# Substitutions in a nanobody against ribosomal protein uL10

The target was large ribosomal subunit protein uL10 from Clostridia.

Target sequence, possibly a single domain: MSKFQDQKKEVVAEIKNKLKDAQAFVLVDYKGISVAQDTEMRAAFRENNVEYKVYKNRLLKIALNDLGYTDFDSALVGSTAIALTKTDEINAPAKIIKEKSTAWKKLEMKCGMVEGKYFNTAECMALAAMPSRQGLITQIASLLIAPISGLARALNAVAEQKEA

Starting nanobody, numbered sequentially rather than by an antibody scheme: QVQLQESGGGLVQAGGSLRLSCAGSGRTDIIYRMAWFRQAPGKEREFVSSIRISSGSTVYRDSVKGRFTIARDNAANAVYLQMNSLKPEDTAVYYCAAVTYGYKGDYWGQGTQVTVSS

All structures and binding effects described here came from computation, not measurement.

## Step 1: p.Ile30Leu

For the p.Ile30Leu variant, the predicted verdict was an impaired binder. In CDR1, leucine rested against target Leu67 as isoleucine had, but the pose shifted and binder Arg27 lost its hydrogen bond to the backbone of target Asp66. The different branching may have displaced the loop. The starting design remained the current lead.

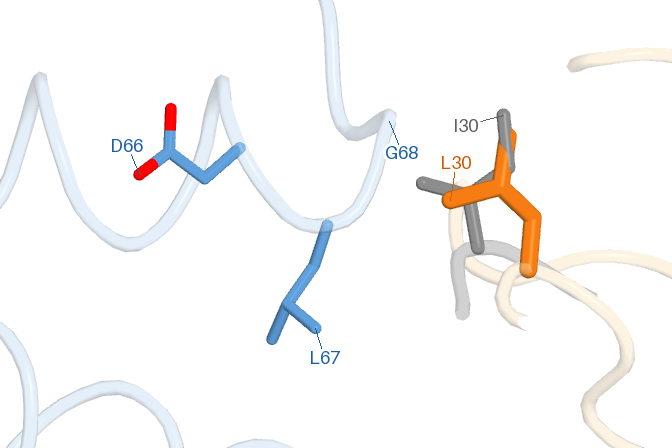
Close-up of p.Ile30Leu, with the old side chain gray, the new one orange, and target Asp66, Leu67 and Gly68 blue. These views use one predicted model apiece and draw its polar contacts as dashes; a bond that most other predictions lack is treated as absent in the text.

## Step 2: p.Arg33Tyr + p.Lys104Arg

Once p.Arg33Tyr + p.Lys104Arg was introduced, the nanobody became a weaker predicted binder, and the pair was dropped. Neither residue at CDR1 position 33 made a lasting contact. In CDR3, Arg104 kept lysine's hydrogen bond to target Thr70 and packed against it, but lost the salt bridge to target Asp71. That loss may have mattered, although neither substitution was tested alone.

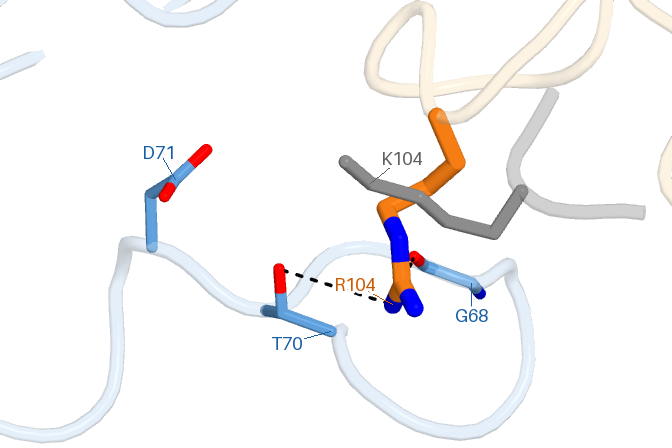
The p.Lys104Arg substitution with target Gly68, Thr70 and Asp71.

## Step 3: p.Asp29Gly + p.Arg33Asn

The modeled complex suggested that p.Asp29Gly + p.Arg33Asn left binding about the same, so the current lead stood. In CDR1, position 29 only grazed the target and position 33 stayed unengaged, before and after. Changes elsewhere perhaps balanced out: binder Arg27, for example, gained a hydrogen bond to the backbone of target Asn65, while binder Tyr32 lost one to target Glu115.

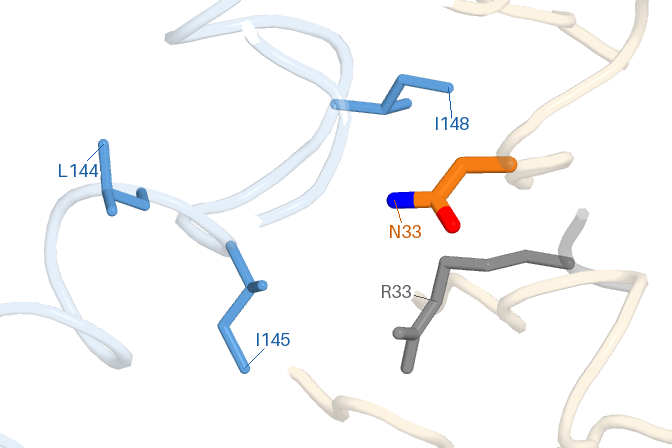
The p.Arg33Asn substitution with target Leu144, Ile145 and Ile148.

## Step 4: p.Ile30Ser + p.Lys104Arg

The binder was changed by p.Ile30Ser + p.Lys104Arg. What followed was a predicted impairment, and neither was kept. Small, polar serine gave up isoleucine's hydrophobic contact with target Leu67, and binder Arg104 again lacked the salt bridge to target Asp71. Either loss could have contributed.

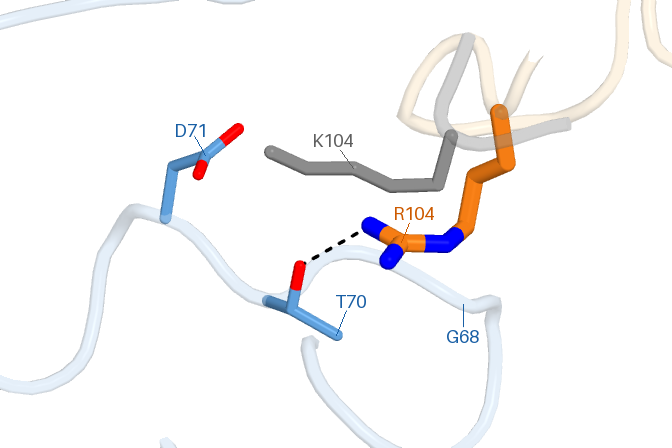
The p.Lys104Arg substitution beside target Gly68, Thr70 and Asp71.

## Step 5: p.Arg27Thr

The computed verdict on p.Arg27Thr was poorer binding, so arginine stayed. Its long side chain had reached from CDR1 to hydrogen-bond with the backbone of target Asp66, whereas threonine, probably too short, found no stable partner. The shifted pose brought binder Arg33 against target Ala141 and binder Trp108 against target Ile145, apparently without compensating.

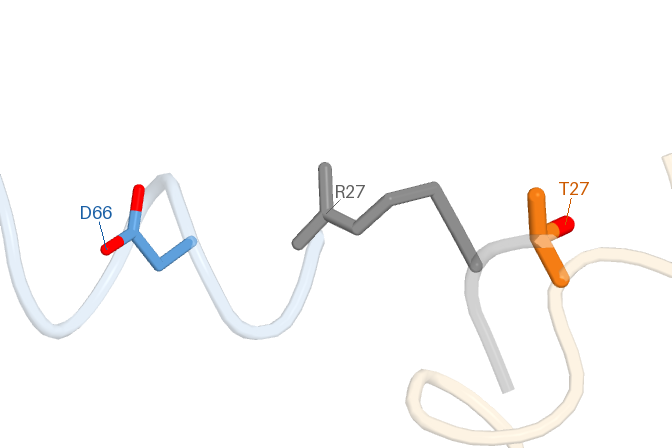
The p.Arg27Thr substitution with target Asp66.

## Step 6: p.Arg27Phe + p.Tyr101Trp

With p.Arg27Phe + p.Tyr101Trp in place, predicted binding became far weaker, and both were discarded. Binder Arg27 had bonded to target Asp66, while Tyr101 in CDR3 had nestled among target Lys20, Leu67 and Tyr69, hydrogen-bonding to the Lys20 backbone. The variant could not be placed reliably, so its contacts were unknown. Phenylalanine could not supply arginine's hydrogen bond, and tryptophan may have been too bulky.

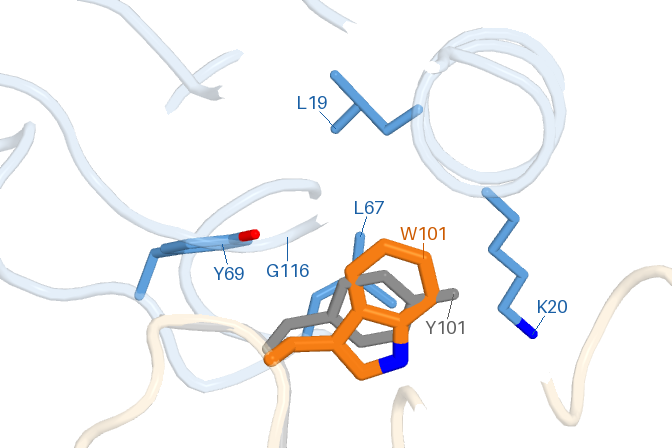
The p.Tyr101Trp substitution with target residues including Lys20, Leu67 and Tyr69.

## Step 7: p.Ser54Tyr

The model suggested that p.Ser54Tyr tightened binding, and this variant became the current lead. In CDR2, serine had hydrogen-bonded to the backbone of target Lys20. Tyrosine instead lay against target Lys20 and Asp21 in a shifted pose. Its broad ring plausibly gained more by covering surface than the single bond had provided.

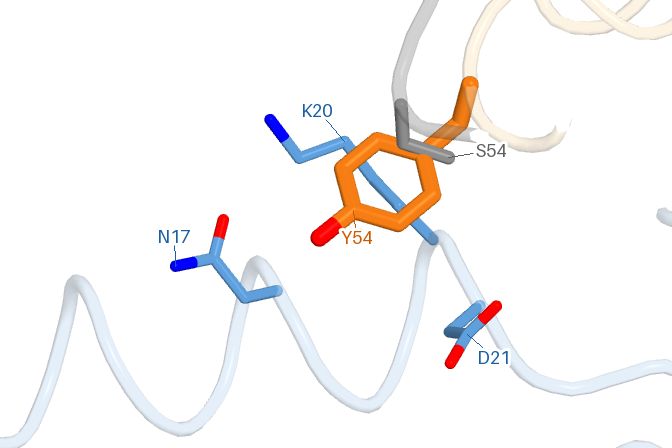
The p.Ser54Tyr substitution with target Asn17, Lys20 and Asp21.

## Step 8: p.Tyr101Phe

The current lead was altered by p.Tyr101Phe. No net effect on binding was predicted, and tyrosine was retained. Both rings packed against target Lys20, Leu67 and Tyr69, suggesting that the hydroxyl added little here. Elsewhere, binder Arg52 gained a hydrogen bond to target Gln23, while binder Tyr54 lost its packing with target Asp21.

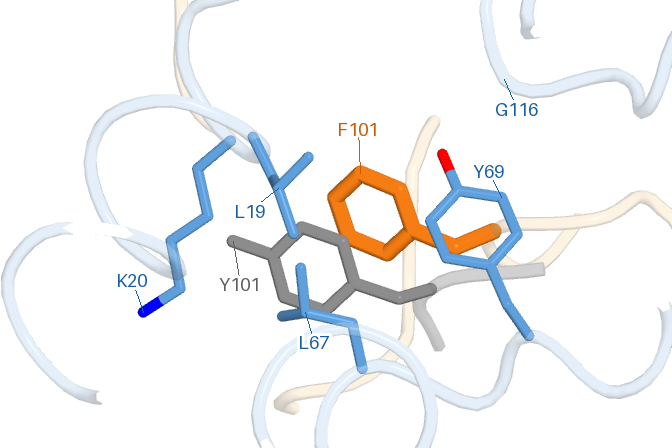
The p.Tyr101Phe substitution with target residues including Lys20, Leu67 and Tyr69.

## Step 9: p.Ile30Leu + p.Tyr32Arg

For p.Ile30Leu + p.Tyr32Arg, the predicted verdict was an improved binder, and both entered the current lead. Binder Leu30 preserved the contact with target Leu67. Binder Tyr32 had hydrogen-bonded to target Glu115 and packed against it and Gly116. Arginine formed a salt bridge with Glu115, plus hydrogen bonds to target Gln23 and the Ala22 backbone. As the pose shifted, binder Tyr103 gained a backbone-to-backbone hydrogen bond with target Gly116.

Because Leu30 alone had fared worse in step 1, the new charge pair was the likelier cause, although that earlier design lacked Tyr54.

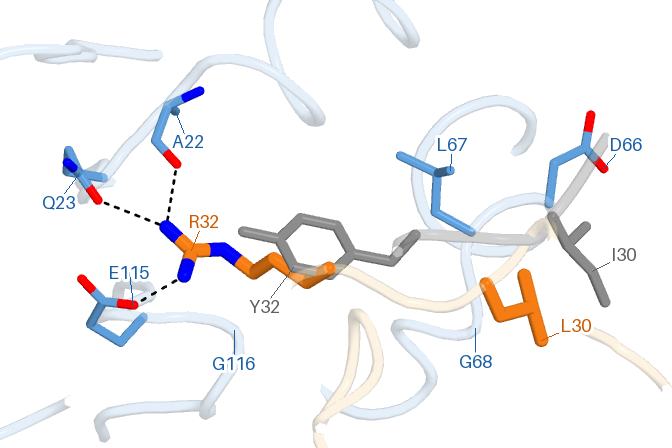
The p.Ile30Leu + p.Tyr32Arg substitutions with target residues including Ala22, Gln23, Leu67 and Glu115.

## Step 10: p.Val99Ile

Once p.Val99Ile was introduced, the nanobody was predicted to bind neither more tightly nor more weakly, and valine stayed. This CDR3 residue had only brushed target Leu144, whereas isoleucine packed against target Ile145. One extra methylene group apparently added too little to matter.

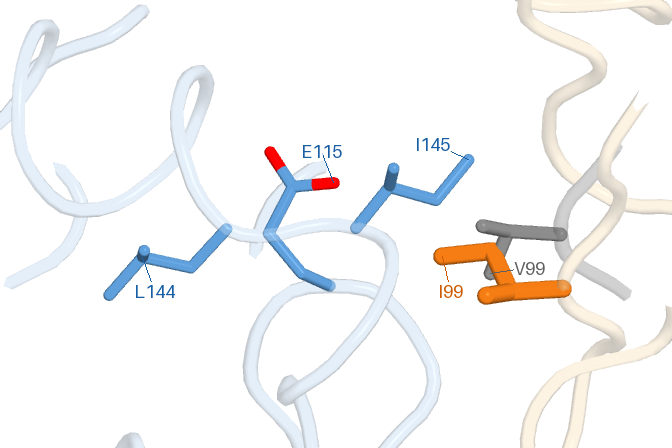
The p.Val99Ile substitution with target Glu115, Leu144 and Ile145.

## Step 11: p.Ser50Asn + p.Gly102Ala

The modeled complex indicated that p.Ser50Asn + p.Gly102Ala tightened binding relative to the current lead, and both were carried forward. In CDR2, Asn50 lightly touched target Ser142, where serine had made no lasting contact. In CDR3, alanine exchanged glycine's backbone hydrogen bond with target Gly116 for packing against target Gly68 and Tyr69.

The pose also shifted. Binder Arg52 gained a salt bridge with target Asp21 and binder Arg33 a hydrogen bond with target Gln23, while other hydrogen bonds disappeared, including that from binder Lys104 to target Thr70. Alanine's methyl group may have filled a small gap, but neither substitution could be credited alone.

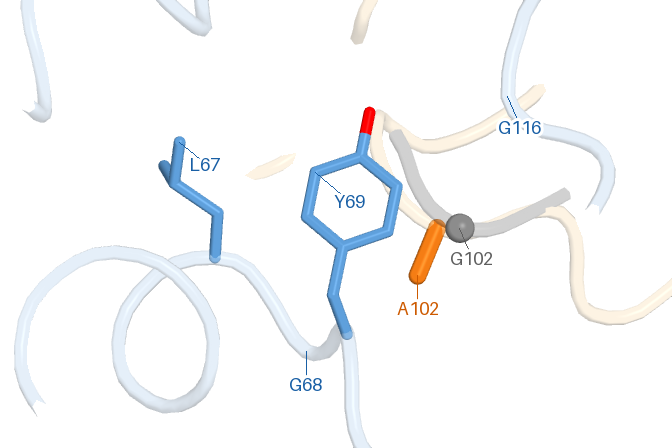
The p.Gly102Ala substitution with target Leu67, Gly68, Tyr69 and Gly116.

## Step 12: p.Ala102Ser

The binder next received p.Ala102Ser. No net change in computed binding followed, and alanine was kept. Serine maintained the packing against target Gly68 and Tyr69 and added a hydrogen bond to the Gly68 backbone. That bond may only have repaid the cost of stripping water from the hydroxyl.

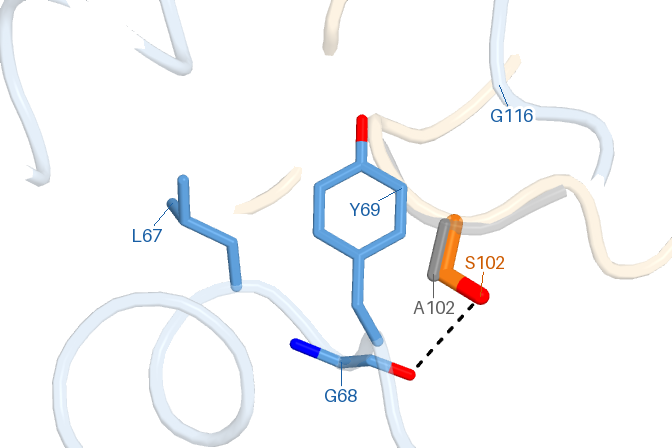
The p.Ala102Ser substitution with target Leu67, Gly68, Tyr69 and Gly116.

## Step 13: p.Ala102Trp

The predicted verdict on p.Ala102Trp was a greatly impaired binder, leaving the current lead unchanged. Tryptophan still lay against target Gly68 and Tyr69, so the contacts alone did not explain the drop. The shifted pose suggested that the large ring did not fit where a methyl group had.

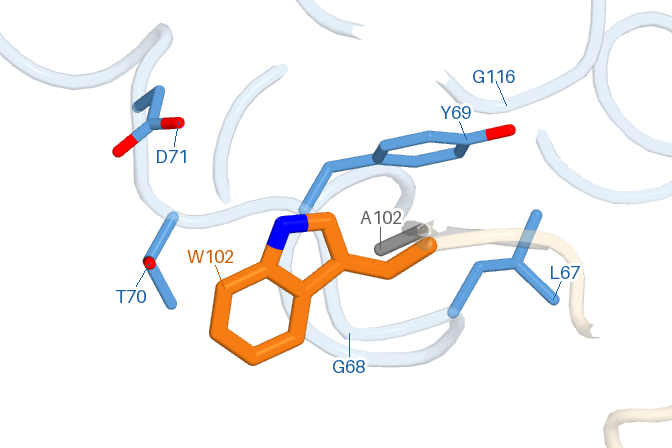
The p.Ala102Trp substitution with target residues including Gly68, Tyr69 and Asp71.

## Step 14: p.Ala102Met + p.Asp106Leu

After p.Ala102Met + p.Asp106Leu was introduced, modeled binding became weaker, and the pair was set aside. Methionine retained the contacts with target Gly68 and Tyr69 and extended to Asp71. Further along CDR3, leucine lost aspartate's faint contacts with target Ile145, Ala146 and Pro147. Crowding at binder position 102 would agree with step 13, but Leu106 could also have contributed.

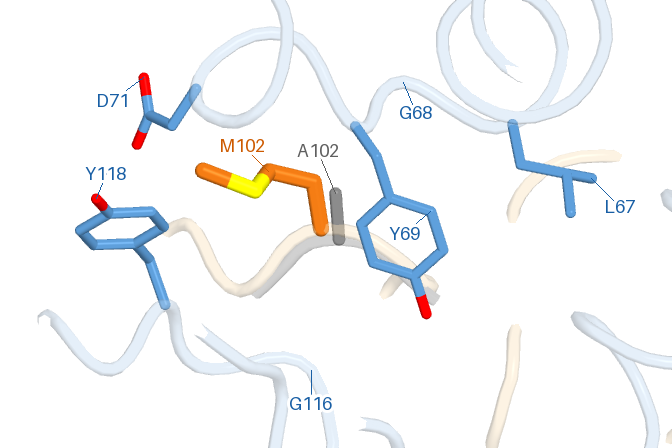
The p.Ala102Met substitution with target residues including Gly68, Tyr69 and Asp71.

## Step 15: p.Arg32Val

The model suggested that p.Arg32Val greatly loosened binding, so arginine was retained. Short, uncharged valine hardly reached target Glu115 and could not form the salt bridge. Binder Arg33 also lost its hydrogen bond to target Gln23, and binder Arg52 its salt bridge to target Asp21. New hydrogen bonds to the target backbone at Lys20 and Ala22 evidently fell short of replacing them. Arg32 thus appeared to support a wider polar network.

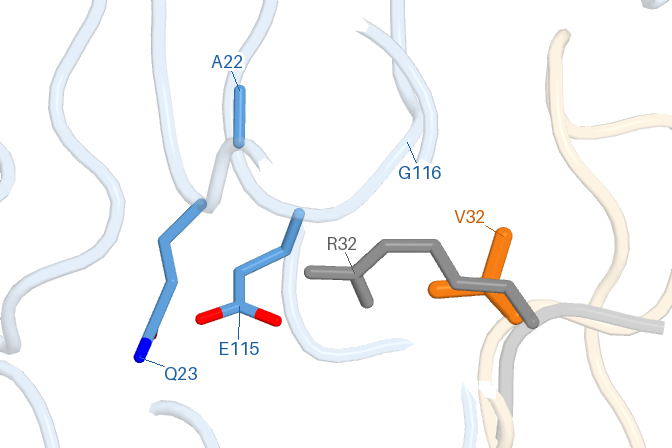
The p.Arg32Val substitution with target Ala22, Gln23, Glu115 and Gly116.

## Step 16: p.Arg32Tyr + p.Tyr54Gly

The binder was changed by p.Arg32Tyr + p.Tyr54Gly. A large predicted impairment followed, and neither was kept. Binder Tyr32 hydrogen-bonded to target Gln23 and Glu115 but offered no positive charge, while glycine removed the ring that had covered target Lys20 and Asp21. Binder Arg33 and Arg52 lost the same bonds as in step 15. The separate costs of the two substitutions remained unknown.

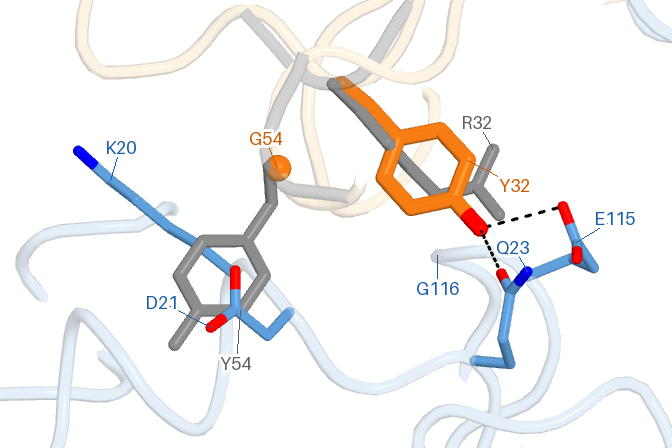
The p.Arg32Tyr + p.Tyr54Gly substitutions, with the old binder laid onto the new pose, beside target Lys20, Asp21, Gln23, Glu115 and Gly116.

## The resulting design and what the predictions favored

The best design was that of step 11, carrying p.Ile30Leu + p.Tyr32Arg + p.Ser50Asn + p.Ser54Tyr + p.Gly102Ala. It was predicted to bind far better than the start, with a confidently modeled interface.

Final sequence: QVQLQESGGGLVQAGGSLRLSCAGSGRTDLIRRMAWFRQAPGKEREFVSNIRIYSGSTVYRDSVKGRFTIARDNAANAVYLQMNSLKPEDTAVYYCAAVTYAYKGDYWGQGTQVTVSS

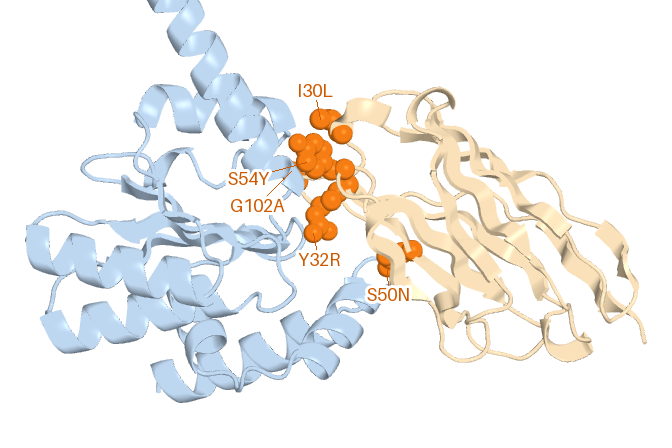
The whole final complex, with the target pale blue, the binder pale orange and side chains differing from the start as orange spheres.

The predictions favored positive charge facing the target's acidic residues: binder Arg32 and Arg33 paired with target Glu115, and binder Arg52 with target Asp21. The evidence was strongest for Arg32. They also favored tyrosine at binder position 54, over target Lys20 and Asp21. Either tyrosine or phenylalanine served at position 101, against target Lys20, Leu67 and Tyr69, and a small alanine or serine suited position 102.

Binder Leu30 against target Leu67, Tyr103 against target Gly116 and Lys117, Phe37 and Val99 against target Ile145, and Phe47 against target Ser142 completed the modeled interface.

The predictions argued most clearly against removing arginine from binder position 32 or placing bulk at 102. Replacing Arg27 was unfavorable in the starting design, while binder Ser30, Gly54, Trp101 and Arg104 were suspect only as members of pairs that fared worse.